The target is an LtfC/p132/Gp6 beta-sandwich domain-containing protein from Nocardia.

Target sequence: MVDYLGYRPNKSTIILSRSAAFTQRFEVTGTPLPNGTTSWIDIYDSDDELLTTWTATTISGTVVDYLIEPQHTEDVAVRTHANYNLYLNYPGTRLPYCWFRGPIVRE

Starting minibinder sequence: SYPGLTMVLSAKKLPYDPNDDDDKYFTPWRLTLDYIYNGEPYTLIHIIGIPKKELAALGGLSDDEVREEFRPAMEAFAEMKVAAIEAANQ

Predicted complex (target, then binder):
């Protein structure tokens, strides 16, 4: 039996609202993430310069949850063009891999 | 760990695809863990895009070095699959 654990980065759009928290769940299909897995989102402007990094709030089982307070989202939400790379880093490895990436848009 | 579990991990860098924009920023590897549990064969496949900046910071990595970097995670995934097999037998 062959099981697939993951693929090249998934493409997804992050939608932000002014003066609101960013709340989103990212979920793996099937096998839970190893204990000690970390996750973060690097956010870039239109010139590919890093604006900020958001760290996952909780990681449990198959779920990675982000809750980023408005005081930390506003610098991104004021931009007309931004994009992100969401990374997973398994315990015991020096290298992350990109799990999700795409544009950030303001609603 | 589980008695009766044997595992063989391999890693292979995937070819650059100029039509895949992700390949500008990430280098993809296919990780394959073949394992046998109680005489039955299984395969886990994980395709990962490692950031080129991270690889450059380490001076680049061979297939064998990538394999060893991800061995703890891949073996943990196999053990979780075996745990699920055992739970289903309850």
């Amino acid at each position: 039996m062959v099981d697939y654990l993951g693929y090249r980065p998934n493409k997804s759009t992050i939608i932000l609202s002014r003066s609101a928290a960013f709340t989103q769940r990212f979920e793996v299909t099937g096998t839970p993430l190893p204990n000690g897995t970390t996750s973060w989102i690097d956010i870039y402007d239109s010139d590919d310069e890093l604006l900020t990094t958001w760290t996952a709030t909780t990681i449990s089982g198959t779920v990675v949850d982000y809750l980023i307070e408005p005081q930390h989202t506003e610098d991104v939400a004021v931009r007309t063009h931004a994009n992100y790379n969401l990374y997973l880093n398994y315990p015991g490895t020096r290298l992350p891999y990109c799990w999700f990436r795409g544009p950030i848009v303001r609603e | 760990s589980y008695p009766g579990l044997t595992m063989v991990l391999s890693a292979k860098k995937l070819p650059y695809d100029p039509n895949d924009d992700d390949d500008k920023y990430f280098t993809p590897w296919r990780l394959t863990l073949d394992y046998i549990y109680n005489g039955e064969p299984y395969t886990l496949i994980h395709i990962i895009g490692i950031p080129k900046k991270e690889l450059a910071a380490l001076g680049g990595l061979s297939d064998d070095e990538v394999r060893e970097e991800f061995r703890p995670a891949m073996e943990a995934f196999a053990e979780m699959k075996v745990a699920a097999i055992e739970a289903a037998n309850q």

All structures and binding outcomes described here are computed predictions, not measurements.

## Variant 1: I47->L and F77->K

The starting design is the first reference. Its I47, in strand 3, forms a backbone hydrogen bond with target G6 and touches target Y7. Its F77, in helix 3, rests against target L5, T31, P34 and Y90. Do I47->L and F77->K make a better binder?

Prediction: No, a far poorer one, so the reference stays.

L47 keeps its contacts and adds a backbone bond to target L5, while K77 loses target T31. A charged lysine probably suits this largely nonpolar patch badly, though the two substitutions are not tested separately.

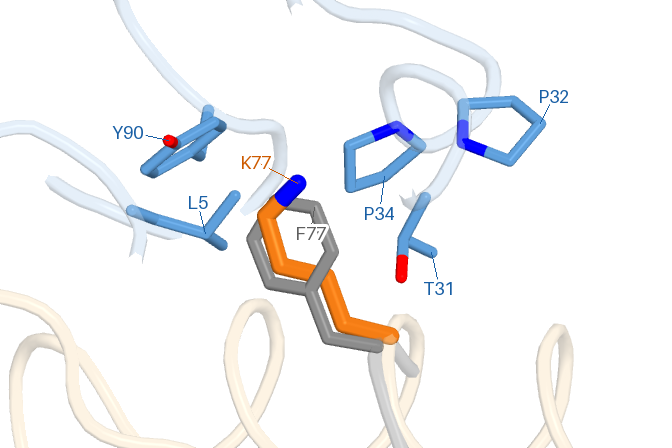
F77->K, with the old side chain gray, the new one orange, and target L5, T31, P32, P34 and Y90 blue. The close-ups each come from a single predicted structure, whose polar contacts are dashed; the discussion ignores those that don't recur across predictions.

## Variant 2: H46->M and L58->W

Binder H46, in strand 3, contacts target L5, G6, Y90 and Y97 and hydrogen-bonds to Y90. Binder L58, in helix 2, touches target R94 and L95. True or false: H46->M with L58->W strengthens binding.

Prediction: False; binding gets much weaker.

W58 keeps the leucine's partners, but M46 touches only target L5 and Y90, without the hydrogen bond. The backbone bond from binder G49 to target C98 also goes. Losing histidine's polar ring may be costly, as may adding tryptophan's bulk.

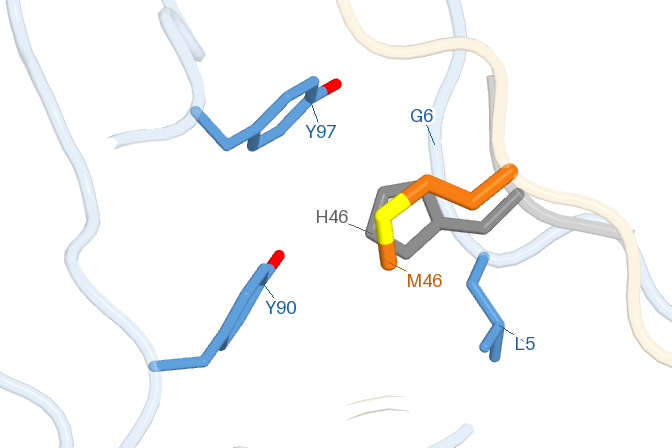
H46->M beside target L5, G6, Y90 and Y97.

## Variant 3: F26->Y

In strand 2, binder F26 lies against target Y87, C98 and R101. Would one anticipate the F26->Y variant to bind less well than the reference?

Prediction: Yes, weaker binding is anticipated.

Y26 loses target Y87, binder P51 parts from target Y87 and P96, and binder G49 loses its bond to target C98. The only addition is a hydroxyl, which suggests that this site prefers a plain nonpolar ring.

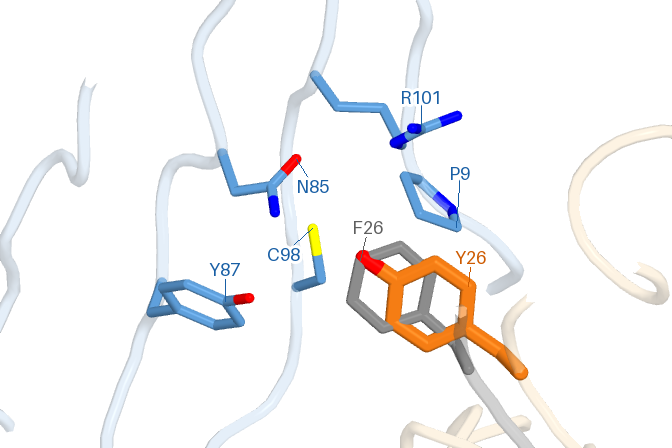
F26->Y among target P9, N85, Y87, C98 and R101.

## Variant 4: A76->F and F77->I

In the binder's helix 3, A76 grazes target P34, while its neighbor F77 covers target L5, T31, P34 and Y90. Do A76->F and F77->I leave the target bound more firmly?

Prediction: No, far less firmly.

F76 settles against target P34, but I77 reaches only target L5 and T31. Hydrophobicity alone may be insufficient at position 77, or the new ring next door may disturb how the helix sits.

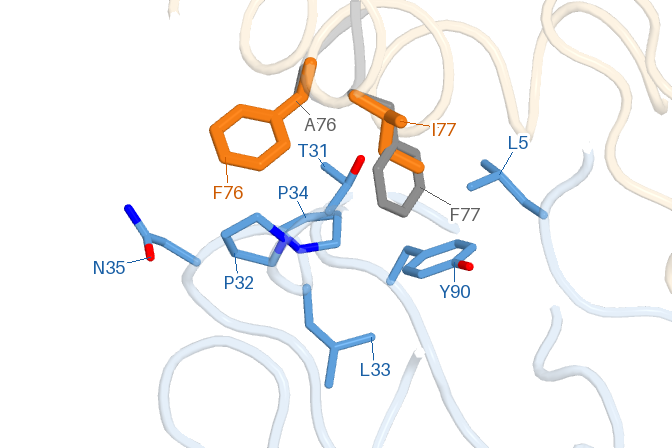
A76->F and F77->I near target L5, T31, P34 and Y90.

## Variant 5: P28->F and E54->A

Binder P28, in strand 2, touches target R8, and binder E54, in helix 2, touches target P96. Is the version with P28->F and E54->A a better binder than the reference?

Prediction: Yes, it is the better binder and becomes the reference.

F28 lies against target R8 and P9, while A54 makes no lasting contact. Binder P72 also meets target G92, although some contacts elsewhere are lost. Aromatic rings pack well against arginine and proline, which could explain the gain, but neither substitution can be credited alone.

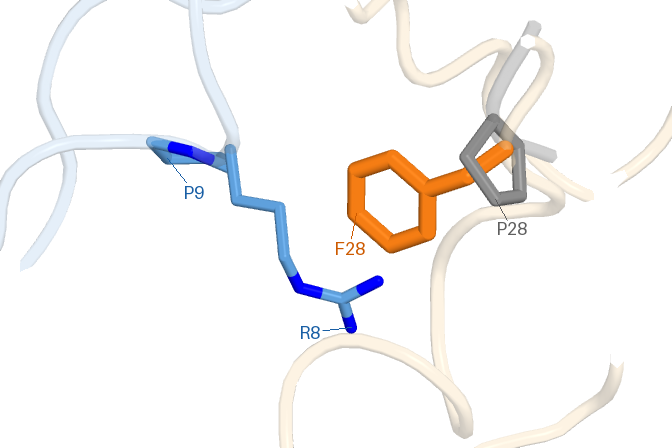
P28->F with target R8 and P9.

## Variant 6: W29->Y

Binder W29, in strand 2, has no stable contact with the target. True or false: W29->Y strengthens binding.

Prediction: True, binding improves. The reference now carries P28->F, E54->A and W29->Y.

Y29 makes no stable contact either. However, binder Y25 gains a hydrogen bond to target D48, binder F26 regains target Y87, and binder G49 recovers its backbone bond to target C98. The effect is presumably indirect, with the smaller ring perhaps letting the binder's sheet settle differently.

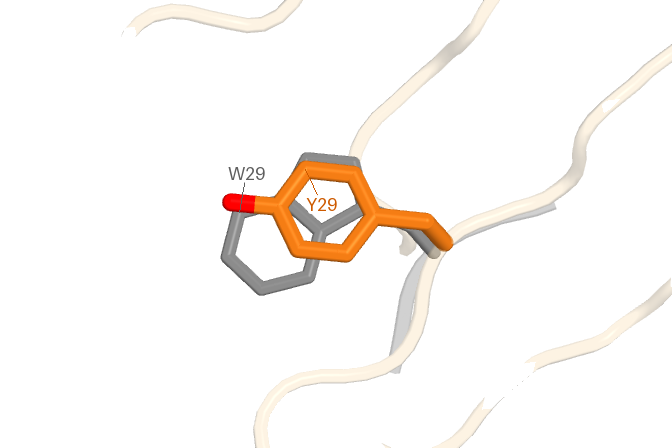
W29->Y, with no target residue near enough to be drawn.

## Variant 7: F28->E and F77->N

Binder F28 contacts target R8 and P9 from strand 2, and binder F77 contacts target L5, T31, P34 and Y90 from helix 3. Would one expect weaker binding with F28->E and F77->N?

Prediction: Yes, much weaker binding is expected.

The binder cannot be placed reliably on the target, so its new contacts are unknown. Exchanging both aromatic rings for smaller polar groups plausibly removes too much packing surface.

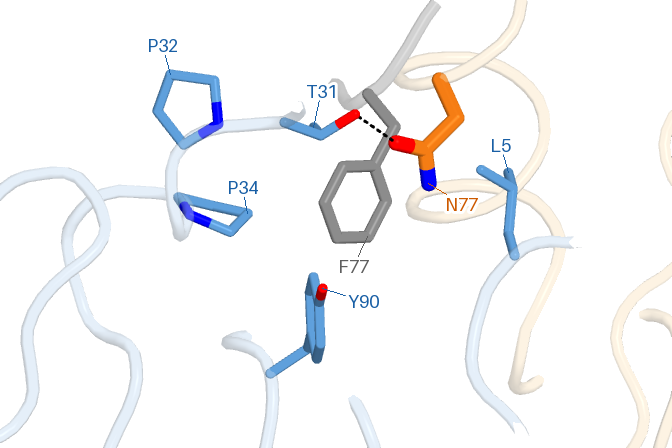
F77->N with target L5, T31, P32, P34 and Y90.

## Variant 8: P72->A

Binder P72, in helix 3, sits against target G92. Does P72->A leave the target held more firmly than the reference does?

Prediction: No, about as firmly, and the substitution is not kept.

A72 only brushes target P91, and binder H46 gains a hydrogen bond to target Y97. The proline's contact appears dispensable.

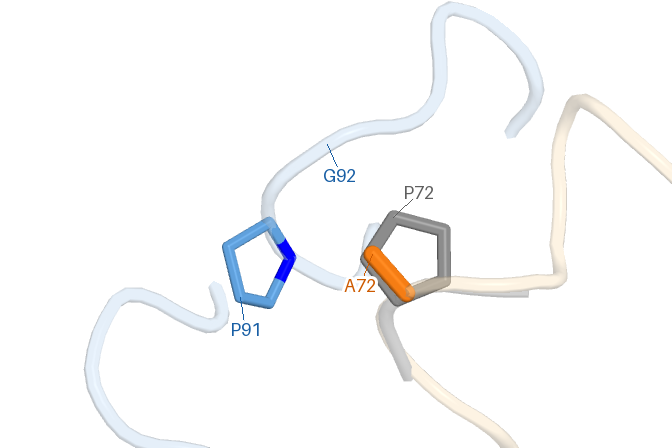
P72->A next to target P91 and G92.

## Variant 9: H46->Q and A54->M

Binder H46, in strand 3, nestles among target L5, G6, Y90 and Y97, hydrogen-bonding to Y90. Binder A54, in helix 2, skims target L95 and P96. Do H46->Q and A54->M give a better binder?

Prediction: No, a poorer one.

M54 now packs against target L95 and P96, but Q46 loses target Y97 and the hydrogen bond to Y90. Glutamine may be an imperfect stand-in for the flat histidine ring, though the methionine could also contribute.

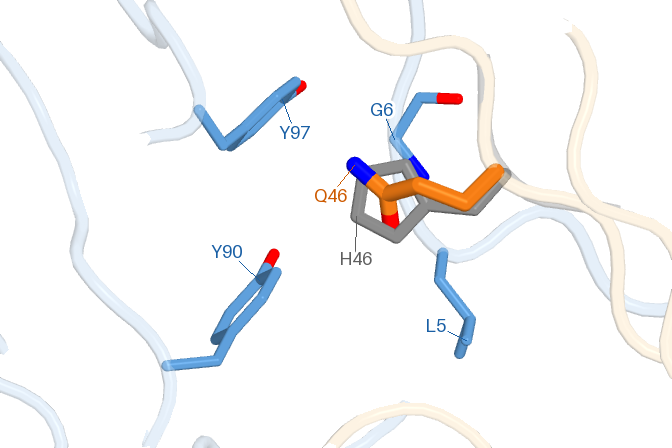
H46->Q among target L5, G6, Y90 and Y97.

## Variant 10: L44->I

In strand 3, binder L44 touches target L5. True or false: L44->I strengthens binding.

Prediction: False; binding is essentially unchanged, and L44 stays.

I44 still touches target L5. Either aliphatic shape seems adequate here, despite some shifts in contacts elsewhere.

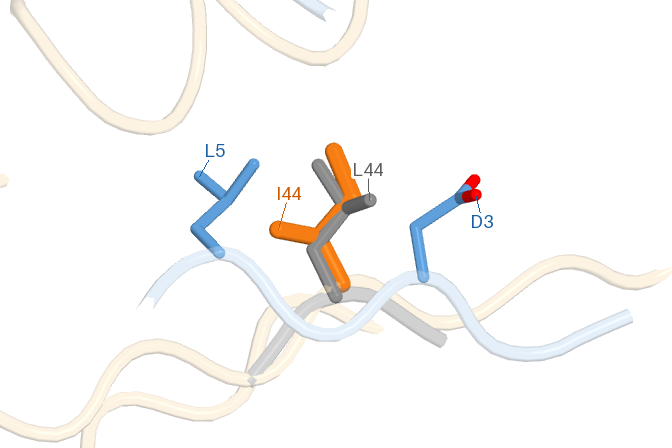
L44->I beside target D3 and L5.

## Variant 11: D22->G

Binder D22, in helix 1, forms salt bridges with target K11 and R101. Would one anticipate the D22->G variant to bind less well?

Prediction: No, comparable binding is anticipated. The reference is unchanged.

G22 hardly reaches target R101, but binder D21 takes over the salt bridges to target K11 and R101. The neighboring acid probably compensates, so the charge in this region may still matter.

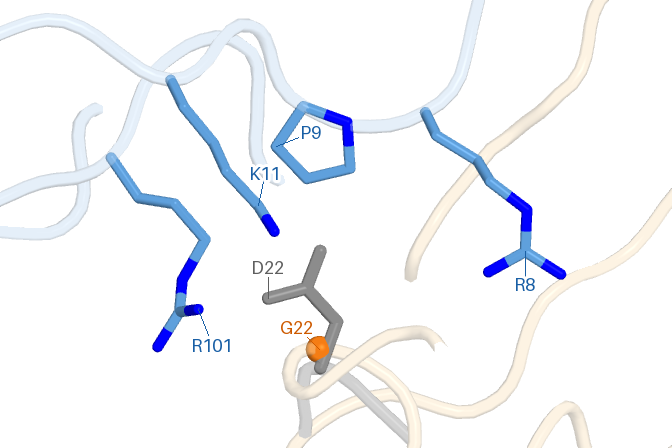
D22->G near target R8, P9, K11 and R101.

## Variant 12: I48->P and A54->Q

Binder I48, in strand 3, leans on target Y97, and binder A54, in helix 2, lightly touches target L95 and P96. Is the target bound more firmly after I48->P and A54->Q?

Prediction: No, about as firmly, and neither is carried forward.

P48 keeps target Y97, and Q54 hydrogen-bonds to the backbone of target R94. Proline often disrupts strands, but may be tolerated because position 48 makes no backbone bond to the target. The two effects could also offset each other.

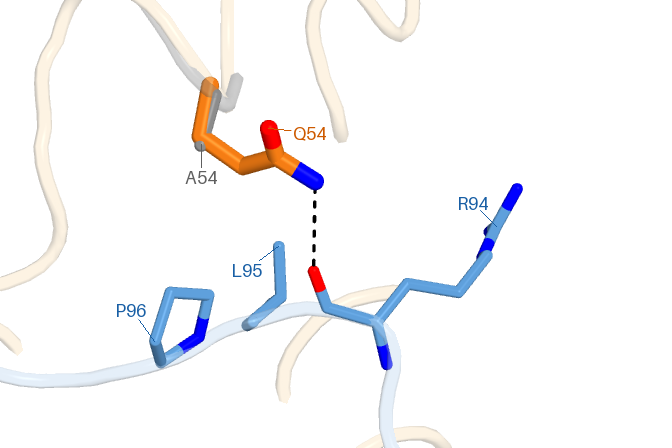
A54->Q with target R94, L95 and P96.

## Variant 13: H46->E and F77->Q

Binder H46, in strand 3, and F77, in helix 3, both touch target L5 and Y90. The histidine also meets target G6 and Y97, and the phenylalanine target T31 and P34. Do H46->E and F77->Q make a better binder?

Prediction: No, a much poorer one.

E46 hydrogen-bonds to target Y90 and Y97 but no longer packs against G6 or Y97. Binder Q77 loses target L5 and Y90. Hydrogen bonding apparently cannot make up for the lost rings, and partly burying a charge may add to the cost.

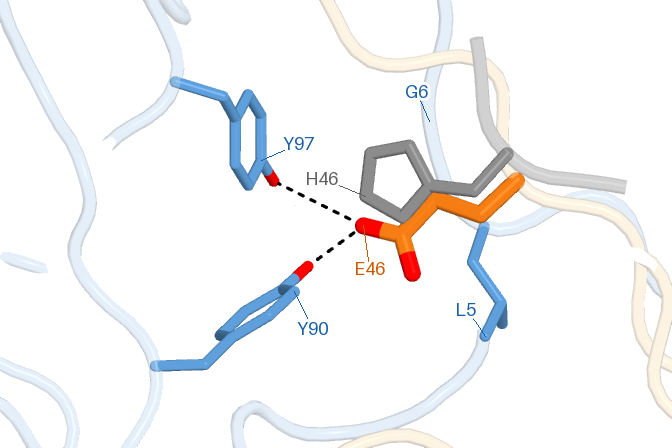
H46->E beside target L5, G6, Y90 and Y97.

## Variant 14: F26->Y and K81->D

Binder F26, in strand 2, touches target Y87, C98 and R101. Binder K81, in helix 3, forms a salt bridge with target D3 and a hydrogen bond with target T31. True or false: F26->Y with K81->D strengthens binding.

Prediction: False; binding gets far weaker.

Y26 trades target Y87 for P9, and D81 puts a negative charge near target D3. F26->Y alone is unfavorable in the starting design, and replacing a salt bridge with repulsion likely compounds the loss.

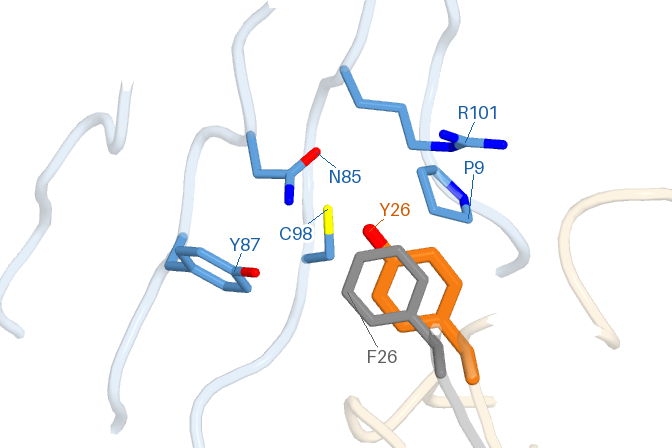
F26->Y with target P9, N85, Y87, C98 and R101.

## Variant 15: A73->L

Binder A73, in helix 3, rests against target Y90. Would one expect the A73->L variant to bind less well than the reference?

Prediction: Yes, much weaker binding is expected.

L73 still touches target Y90, but elsewhere binder F26, G49 and L55 lose target Y87, C98 and L95, respectively. The space seems sized for a small side chain, with leucine wedging the surfaces out of alignment.

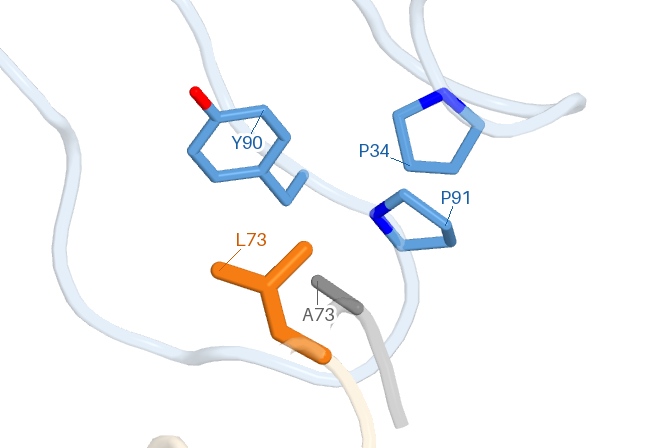
A73->L near target P34, Y90 and P91.

## Variant 16: E69->K and P72->K

In helix 3, binder E69 touches target R94 and L95, forms a salt bridge with R94, and hydrogen-bonds to target T93 and the R94 backbone. Binder P72 touches target G92. Do E69->K and P72->K leave the target bound more firmly?

Prediction: No, less firmly.

K69 touches target T93 and L95 without the salt bridge or hydrogen bonds, and K72 has no lasting contact. Since alanine is tolerated at position 72, the charge reversal at 69 is the likelier cause, though it is not tested alone.

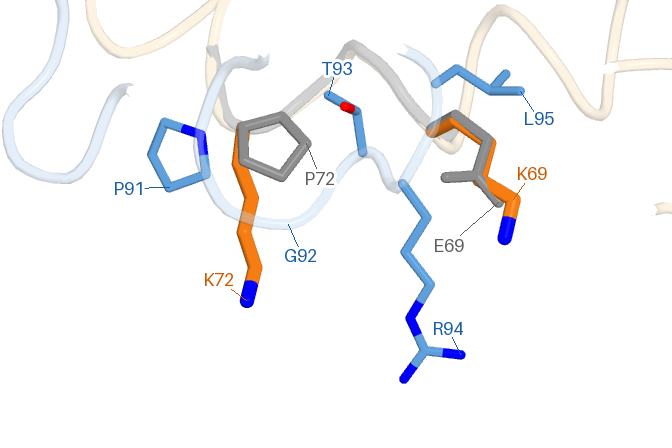
E69->K and P72->K along target P91, G92, T93, R94 and L95.

## Variant 17: M80->Y

Binder M80, in helix 3, lies across target T31, P32 and P34. Is the M80->Y version a better binder than the reference?

Prediction: No, they are on par, and M80 stays.

Y80 keeps target T31 and P32 but loses P34. This site seems to have room for a ring without rewarding it.

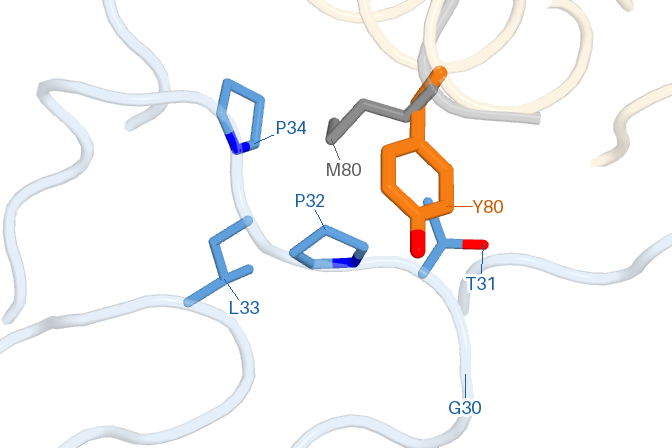
M80->Y beside target G30 through P34.

## Variant 18: L61->F

Binder L61, in a loop, only grazes target L95. True or false: L61->F strengthens binding.

Prediction: False; binding is essentially unchanged, so L61 is retained.

F61 packs against target R94 and L95, while binder L58 loses those same partners. One contact appears simply to replace another.

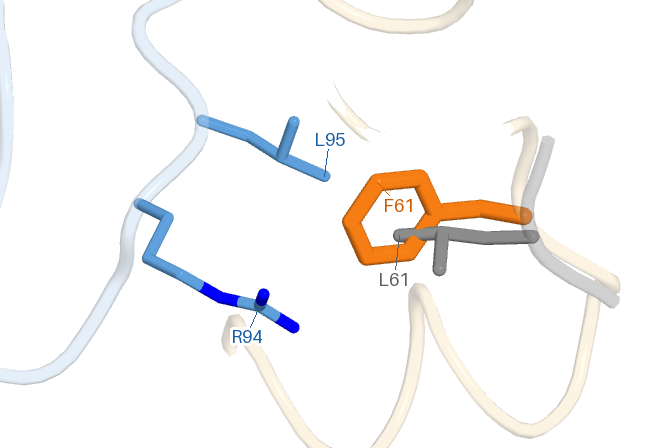
L61->F with target R94 and L95.

## Variant 19: I50->V

In strand 3, binder I50 contacts target L95. Would one anticipate weaker binding with I50->V?

Prediction: No, comparable binding is anticipated, and the reference stands.

V50 keeps the contact with target L95, suggesting that isoleucine's extra carbon adds little.

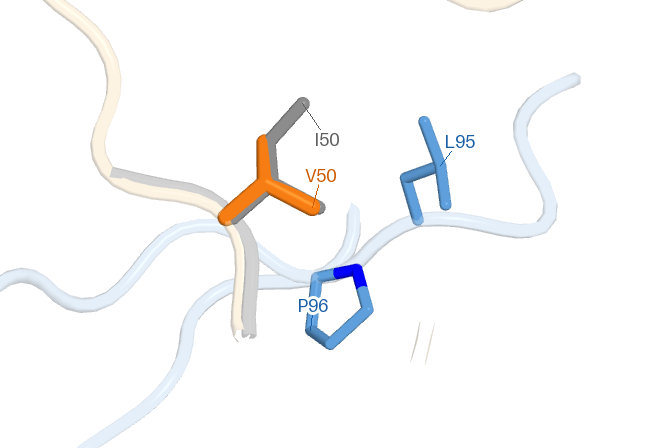
I50->V near target L95 and P96.

## What this target wants from a binder

The best design overall is variant 6, which carries P28->F, E54->A and W29->Y. It is predicted to bind far better than the starting design, and its interface is modelled with confidence.

Final sequence: SYPGLTMVLSAKKLPYDPNDDDDKYFTFYRLTLDYIYNGEPYTLIHIIGIPKKALAALGGLSDDEVREEFRPAMEAFAEMKVAAIEAANQ

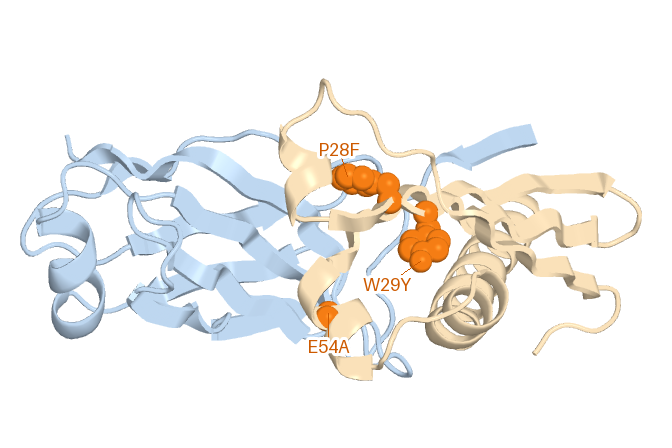
The final complex, with the target pale blue, the binder pale orange, and side chains that differ from the start as orange spheres.

The predictions favor a binder whose strand 3 pairs with the target's backbone: binder T43, I45 and I47 bond to the target's N-terminal stretch, and binder G49 to target C98. Around target L5 and Y90, they favor the binder's polar H46 ring, nonpolar F77 ring and small A73. Every variant replacing H46 or F77 fares worse, although each carries a second substitution.

Elsewhere on the binder, they favor phenylalanine over tyrosine at 26, phenylalanine at 28 together with alanine at 54, and tyrosine over tryptophan at 29, which has no stable target contact. The favored charges complement the target's: binder E69 faces target R94, binder K81 faces target D3, and an acid at binder position 21 or 22 faces target K11 and R101.

Binder positions 22, 44, 50, 61 and 80 tolerate the substitutions tried, as does 72 with alanine, but without predicted gain. The predictions argue against added bulk at 73, a hydroxyl on the ring at 26 and, on the evidence of paired substitutions, removing the rings at 46 and 77 or reversing the charges at 69 and 81.